Side-chain replacements in an antibody Fv modelled against a Reinekea DinB family protein

The target, a DinB family protein from Reinekea: MKTLCYANNDVLDQLALLIELTRPVYRETAEGAQASIGQHVRHILDHYRAVKTGIEENCIDYNRRHRNSPVEHCPESALETINELKHWLSTGAFTNNDIAVISEICLNTTQSERLHSNLSRELLYLINHSIHHMAYSSVLAKQLNINLPAHIGLAPGTRTHLRHQSEELTHA

The starting Fv: VH: DVQLQESGPSLVKPSQTLSLTCSVTGDPTKVYLVSWIRKFPGNRLEYMGFVLSVGSAEYNPSLKSRISITRDTSKNQYYLDLNSVTTEDTATYYCANFQLEYWGQGTLVTVSA VL: DIVLTQSPATLSVTPGNSVSLSCRASQSIDNNLHWYQQKSHESPRLLIKYTNQLQSGIPSRFSGSGSGTDFTLSINSVETEDFGMYFCQQLGELPFTFGGGTKLEIK

Predicted structure:
């Protein structure tokens, strides 16, 4: 459990860096894009909040949305939320309990499923879900003339591969 | 306008901790991330690390066991601590924003017995 | 870490002539390269950001070009105030790294 919490804290640090570097364009929508960087950040943070609330209720509802919240318009509000989530991950007593998950599953109709999961699996999902949105946000930032560090939005396996290549180039 | 200023001792003895402060003045909306960089004799520059607005820091792996970068938001100050210094840590130390566009004047720190 | 190799180490030039300084990266960094000038006892001065974007207040005789792994700083009609050290710096990947520098000196 602690390793997954540390990994999620690292993801939130990457997100904080992305927010800081994209401040000038945080609310802008790139040509051809459906969402701003701020909307992707809000979407990531909604999922973290869904897990936090879901632990207390023994049910994670990923359908809960906070559209038009200050988070998607104000970088400071997003950073404050990140700070609260990092504190929660650092101080919480996490046990890998079974937990229900509610999520919308149909593309063409409104239909949700209640699934059986566990907290470790949902903490892993938060990592991969957030990395996906940060990778997309990196592409949007580039289109808006903001370059992000290359490691933002890389999957854990890809980052491990790159570290091993770097170690080989510096020393055997 | 934004100004960054380094301060701290100019002489540190080997095995001691080098401690520096970066004070940021001017428009607070222009600098949210502060980096530390040092320049050795012989013109080699080394990026040391930075601290996030949410308090976490990321360090150059070459310094990871010896370095701490922190901030005090109420004072708009950033701190560099480098532990267990040797004469090889003699350098001019700079603070800058993350993108390294705004630099302080730098402070020379000599590590000598 | 990304290694930046600058060449030449020293470049002697007569004022009024044009020069080019080279920076080569050990892997692609797209356009994530800054150029700095540093004179004795001064902090680095940003000249060019992101390969070819001239920083405000920098004379138009400075320009940058390149992409991927090969980058060039050009100075048309060098002036006496241009002598000093020039560094490239990559910001595509942490930790950021610097080239070893090129000293531009009077011939």
């Amino acid at each position: 459990m602690k390793t997954l919490c540390y990994a999620n804290n690292d993801v939130l640090d990457q997100l904080a860096l992305l927010i800081e570097l994209t401040r000038p364009v945080y609310r802008e929508t790139a040509e051809g894009a459906q969402a701003s960087i701020g909307q992707h950040v809000r979407h990531i943070l909604d999922h973290y909040r869904a897990v936090k609330t879901g632990i207390e209720e023994n049910c994670i509802d990923y359908n809960r949305r906070h559209r038009n919240s200050p988070v998607e318009h104000c970088p400071e509000s997003a950073l404050e939320t990140i700070n609260e989530l990092k504190h929660w991950l650092s101080t919480g007593a996490f046990t890998n309990n079974d937990i229900a998950v509610i999520s919308e599953i149909c593309l063409n109709t409104t239909q949700s499923e209640r699934l059986h999961s566990n907290l470790s699996r949902e903490l892993l999902y938060l990592i991969n879900h957030s990395i996906h949105h940060m990778a997309y946000s990196s592409v949007l930032a580039k289109q808006l003339n903001i370059n992000l560090p290359a490691h933002i939005g890389l999957a854990p396996g890809t980052r491990t591969h790159l570290r091993h290549q770097s170690e080989e180039l510096t020393h055997a | 306008d934004v100004q960054l200023q380094e301060s701290g001792p100019s002489l540190v003895k080997p095995s001691q901790t080098l401690s520096l402060t970066c004070s940021v003045t001017g428009d607070p909306t222009k600098v949210y991330l502060v980096s530390w960089i040092r320049k050795f004799p012989g013109n080699r520059l080394e990026y040391m690390g930075f601290v996030l607005s949410v308090g976490s820091a990321e360090y150059n792996p070459s310094l990871k066991s010896r370095i701490s970068i922190t901030r005090d938001t109420s004072k708009n100050q950033y701190y560099l601590d480098l532990n267990s210094v040797t004469t090889e840590d003699t350098a001019t130390y700079y603070c800058a924003n993350f993108q390294l566009e705004y630099w302080g004047q730098g402070t020379l720190v000599t590590v000598s017995a | 870490d990304i290694v930046l190799t600058q060449s030449p180490a020293t470049l002697s030039v007569t004022p009024g002539n044009s020069v080019s300084l080279s920076c080569r990266a050990s892997q692609s960094i797209d356009n994530n390269l800054h150029w700095y000038q540093q004179k004795s006892h001064e902090s680095p001065r940003l000249l060019i950001k992101y390969t070819n974007q001239l920083q405000s207040g920098i004379p138009s005789r400075f320009s940058g070009s390149g992409s991927g792994t090969d980058f060039t700083l050009s100075i048309n009609s060098v002036e006496t105030e241009d002598f000093g050290m020039y560094f490239c710096q990559q910001l595509g990947e942490l930790p950021f790294t610097f080239g070893g520098g090129t000293k531009l000196e009077i011939k």

In the starting complex, VH lies against a helical surface that includes target D13, L17, E20, L21, L79 and K86, while VL mainly meets a loop carrying target N147, A150 and H151. Binder residues are marked VH or VL and numbered sequentially along each chain, not by an antibody convention. Every structure and outcome here is computed, with nothing measured in the laboratory. Each candidate is made from and compared with the working design, the best so far, which begins as the starting Fv.

The first candidate, VL N31T, replaces a CDR-L1 asparagine that hydrogen bonds to target N147. Predicted binding is essentially unchanged, and the asparagine stays. Threonine makes no lasting target contact, while VH V54 gains one with target A16. This hydrogen bond appears dispensable.

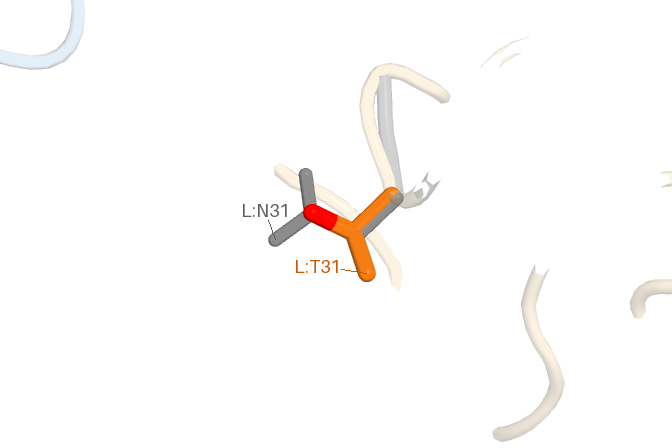
VL N31T, with the old binder laid onto the new pose and no target residue near enough to draw; close-ups show old side chains in gray, new ones in orange and target residues in blue. The close-ups each come from a single predicted structure, whose polar contacts are dashed; the text counts only contacts that most of the models share.

VH V54A shortens a CDR-H2 valine that rests against target L79. The candidate is predicted to bind far worse. Alanine only grazes target N83 and K86, and contacts of VH F98 with target P149 and VL Y50 with target N147 disappear. A lone methyl group is probably too small to seat this loop against the helices.

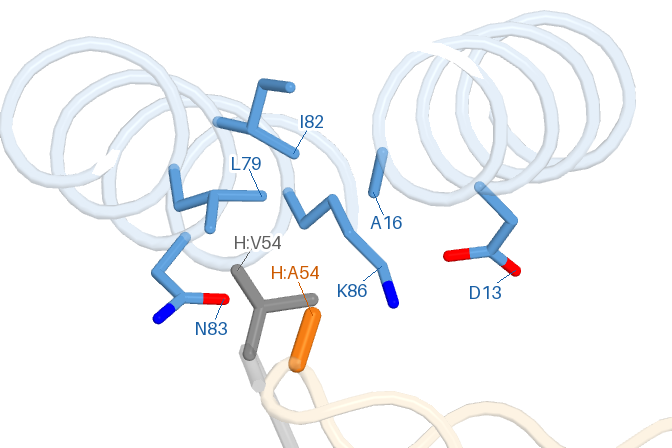
VH V54A with target D13, A16, L79, I82, N83 and K86.

In CDR-H1, VH L33I exchanges a leucine lying against target E20 for its isomer. This is predicted to diminish binding. Isoleucine keeps that contact and also reaches target L21, so the contacts alone do not explain the result. Branching nearer the backbone may fit less comfortably.

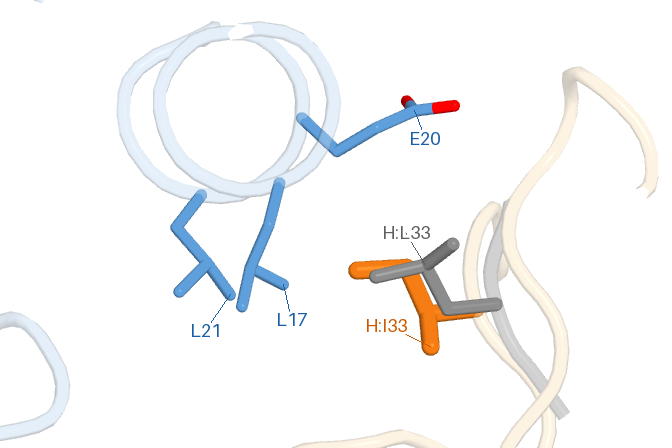
VH L33I with target L17, E20 and L21.

VH Y32G removes the neighbouring tyrosine side chain, which leans on target R23. The replacement is predicted to boost binding and enters the working design. Glycine has no persistent target contact, but VH V54 now touches target A16. That contact also arises with VL N31T without benefit, so relief of crowding or a freer backbone may matter more.

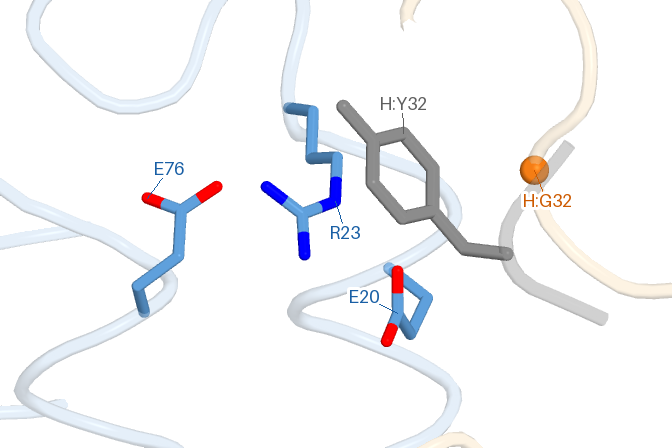
VH Y32G with target E20, R23 and E76.

VH T29S trims a CDR-H1 threonine that has no regular contact with the target. The candidate is predicted to bind about as well and is not carried forward. Serine also stays clear of the target, which probably explains why the methyl group matters little.

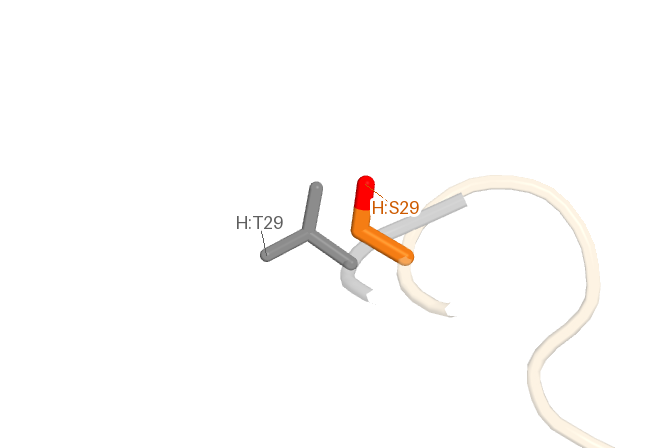
VH T29S, with no target residue near enough to draw.

VH V54N puts an amide in place of the valine that now touches target A16 and L79. It is predicted to diminish binding sharply. The complex cannot be placed reliably, leaving the new contacts unknown. A polar group is plausibly a poor partner for these two nonpolar residues.

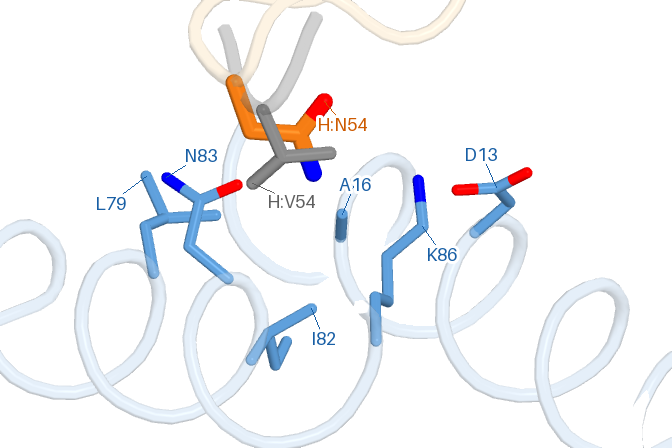
VH V54N laid onto the earlier design's pose, with target A16, L79, N83 and their neighbours.

VL N31Q lengthens by one methylene the side chain that hydrogen bonds to target N147. This candidate is predicted to bind worse. Glutamine finds no stable partner, the Fv shifts, and VL N32 also loses its hydrogen bond to target N147. Since threonine is tolerated here, the wider disturbance is a likelier cause than loss of the VL N31 bond alone.

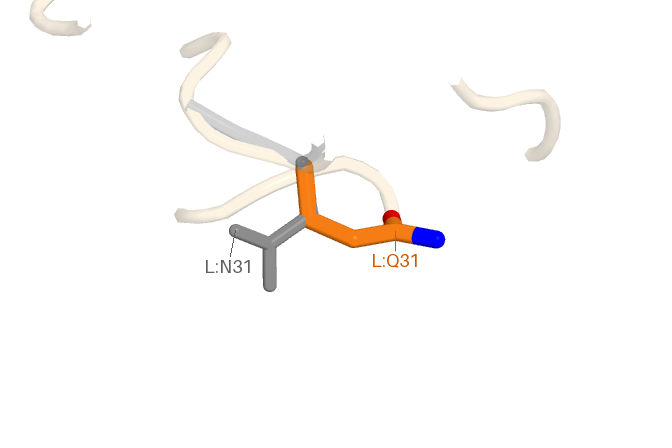
VL N31Q, with the old binder laid onto the new pose and no target residue close enough to show.

VH L33F introduces an aromatic ring where leucine meets target E20. The Fv is predicted to bind much worse. Phenylalanine touches target L17 and E20, but the binder moves: VH L52 leaves target D13, and VH F98 leaves target L17 and P149, although VL F96 picks up the latter. The ring seems to make room for itself at its neighbours' expense.

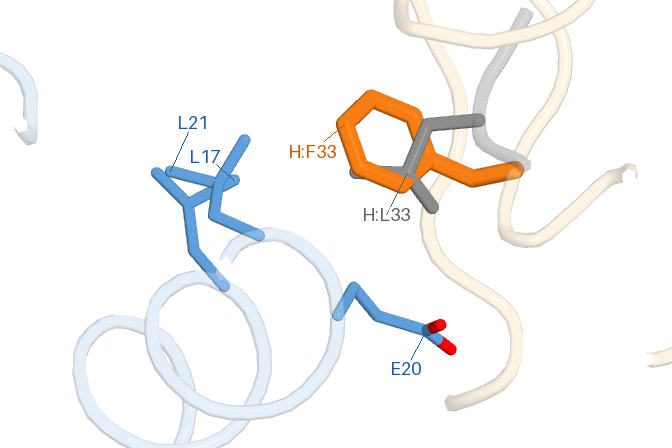
VH L33F with target L17, E20 and L21.

VH L33R replaces the same leucine, beside target E20, with a long, positively charged side chain. A large loss of binding is predicted. No dependable arrangement of the complex emerges. Arginine could in principle pair with glutamate, but the three replacements here suggest that leucine's size and shape count for more.

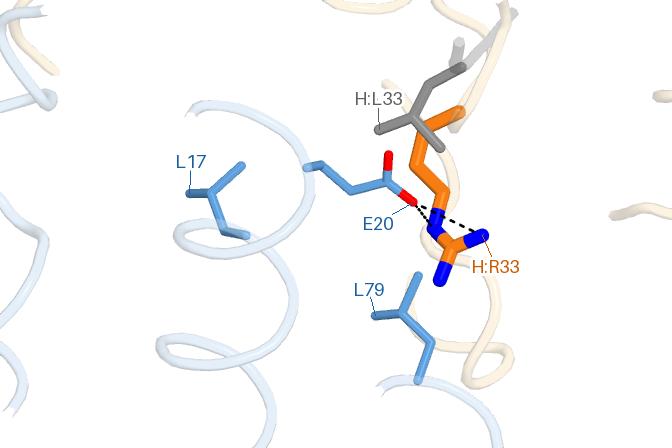
VH L33R with target L17, E20 and L79.

VH V54I adds one carbon to the valine contacting target A16 and L79. The candidate is predicted to bind better and becomes the working design, now VH Y32G/V54I. Isoleucine retains both contacts and extends to target N83. It probably fills the space more completely while preserving valine's nonpolar, beta-branched character.

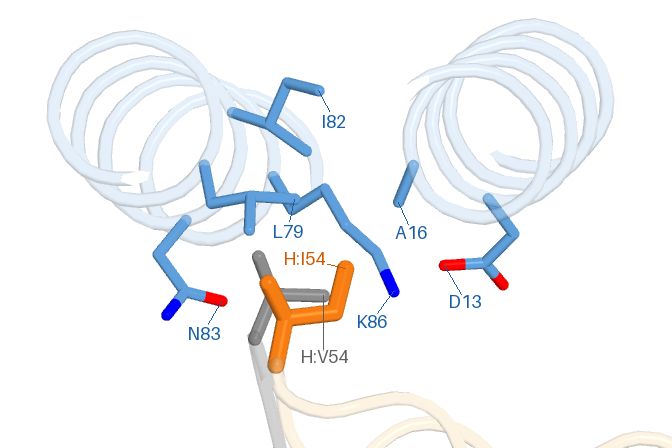
VH V54I with target D13, A16, L79, I82, N83 and K86.

Also in CDR-H2, VH S56R replaces a serine that hydrogen bonds to target D13 and K86. It is predicted to diminish binding greatly. Arginine lies against target D13 and forms salt bridges with it and target D10, but the serine's hydrogen bonds are gone. A small hydroxyl can serve both an acid and a base, whereas a bulky cation may be repelled by the lysine.

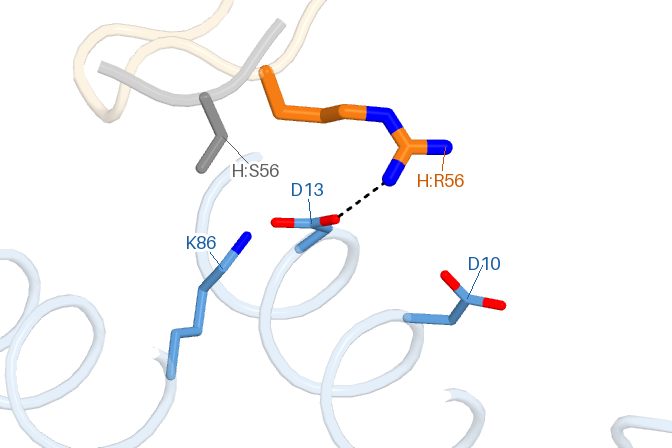
VH S56R with target D10, D13 and K86.

VL L94N changes a CDR-L3 leucine that sits against target H151 to a polar residue of similar size. The candidate is predicted to bind far worse. Asparagine holds no consistent contact, and a new hydrogen bond from VL Y50 to the backbone of target N147 does not compensate. Nonpolar contact with the histidine appears important.

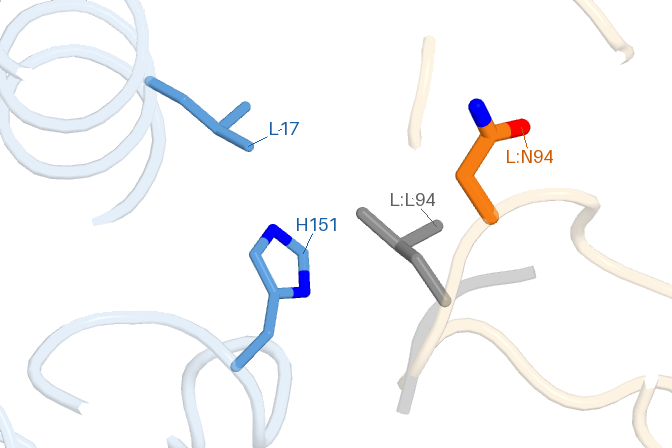
VL L94N with target L17 and H151.

VH I54F places a ring where isoleucine touches target A16, L79 and N83. This is predicted to diminish binding. Phenylalanine keeps the first two contacts and trades target N83 for I82 and K86. Despite its reach, the flat ring may match this surface less closely than a compact branched chain.

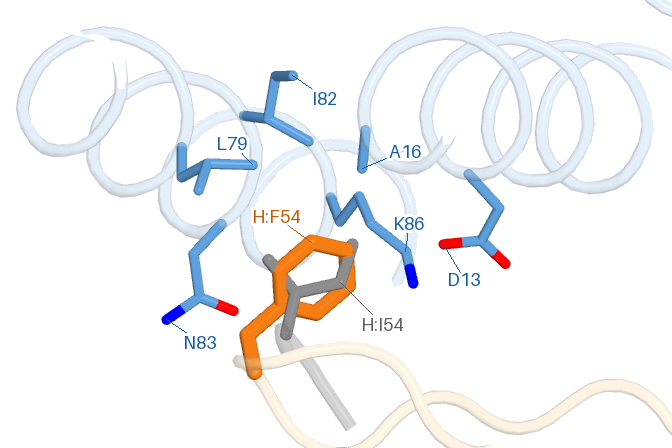
VH I54F with target D13, A16, L79, I82, N83 and K86.

VH I54M offers the same patch, target A16, L79 and N83, a flexible, unbranched side chain. The candidate is predicted to bind worse. Methionine touches target A16 and I82 but gives up L79 and N83, suggesting that hydrophobicity needs to come with a matching shape.

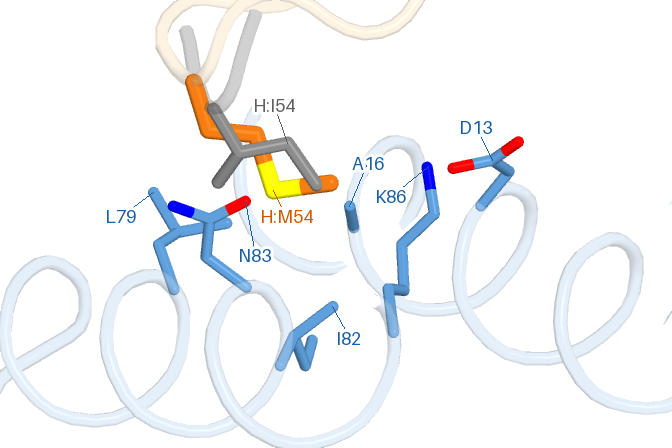
VH I54M with target D13, A16, L79, I82, N83 and K86.

VH S53N enlarges a CDR-H2 serine that hydrogen bonds to target E20. Predicted binding stays about level, and the serine is retained. Asparagine preserves the bond and also rests against the glutamate, so either small donor seems adequate.

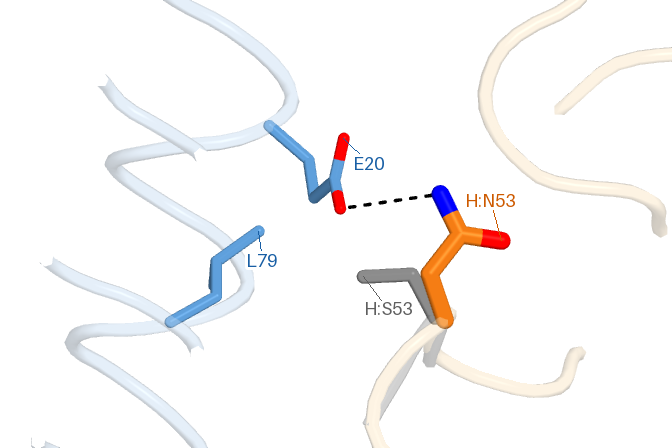
VH S53N with target E20 and L79.

VL G92L adds a side chain to a CDR-L3 glycine whose backbone hydrogen bonds to that of target A150. The replacement is predicted to diminish binding. The bond survives and leucine presses against target A150, but VH L52 loses touch with target D13. The added bulk may strain the loop or subtly alter how the Fv sits.

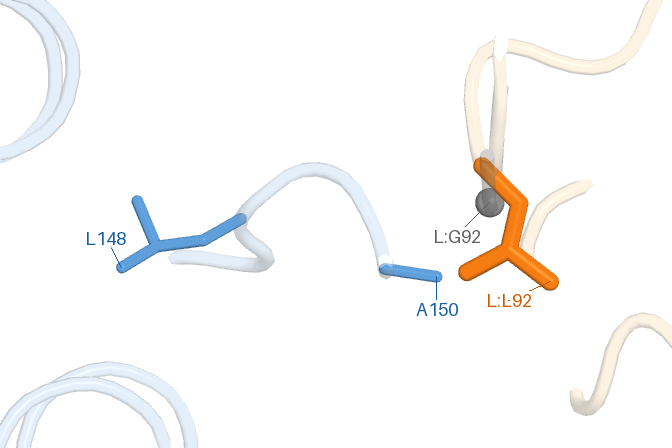
VL G92L with target L148 and A150.

The best design overall is VH Y32G/V54I, which is predicted to bind better than the starting Fv, with moderate confidence in the modelled interface. Its sequence: VH: DVQLQESGPSLVKPSQTLSLTCSVTGDPTKVGLVSWIRKFPGNRLEYMGFVLSIGSAEYNPSLKSRISITRDTSKNQYYLDLNSVTTEDTATYYCANFQLEYWGQGTLVTVSA VL: DIVLTQSPATLSVTPGNSVSLSCRASQSIDNNLHWYQQKSHESPRLLIKYTNQLQSGIPSRFSGSGSGTDFTLSINSVETEDFGMYFCQQLGELPFTFGGGTKLEIK

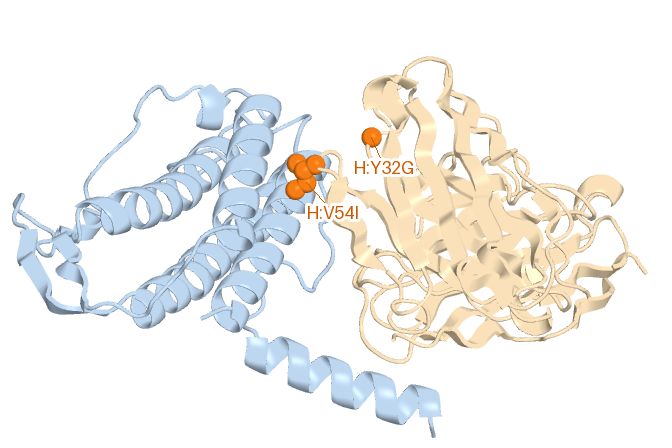
The final complex, with the target in pale blue, the binder in pale orange and the residues changed from the start as orange spheres.

Against this target, the predictions favor closely fitting aliphatic side chains on the helical surface. VH 54 does best with isoleucine against target A16, L79 and N83, and VH 33 with leucine against target E20. Small polar residues suit the charged groups nearby: serine at VH 56 for target D13 and K86, and serine or asparagine at VH 53 for target E20. At VH 32, glycine is preferred to tyrosine. VH F50, L52 and F98 cover target L17, though no replacement tests them.

On the target loop, the predictions favor leucine at VL 94 against target H151 and glycine at VL 92 for the backbone bond to target A150. VL N31, N32 and Y50 surround target N147, with VL 31 accepting threonine but not glutamine. The final complex also shows untested links from VL D30 to target K142 and from the backbone of VL D1 to target S166.

The changes to avoid most, by these predictions, are a very small or polar residue at VH 54, an aromatic ring or arginine at VH 33, arginine at VH 56 and a polar amide at VL 94. Extra contacts, even salt bridges, are not expected to improve binding when they come at the cost of the existing fit.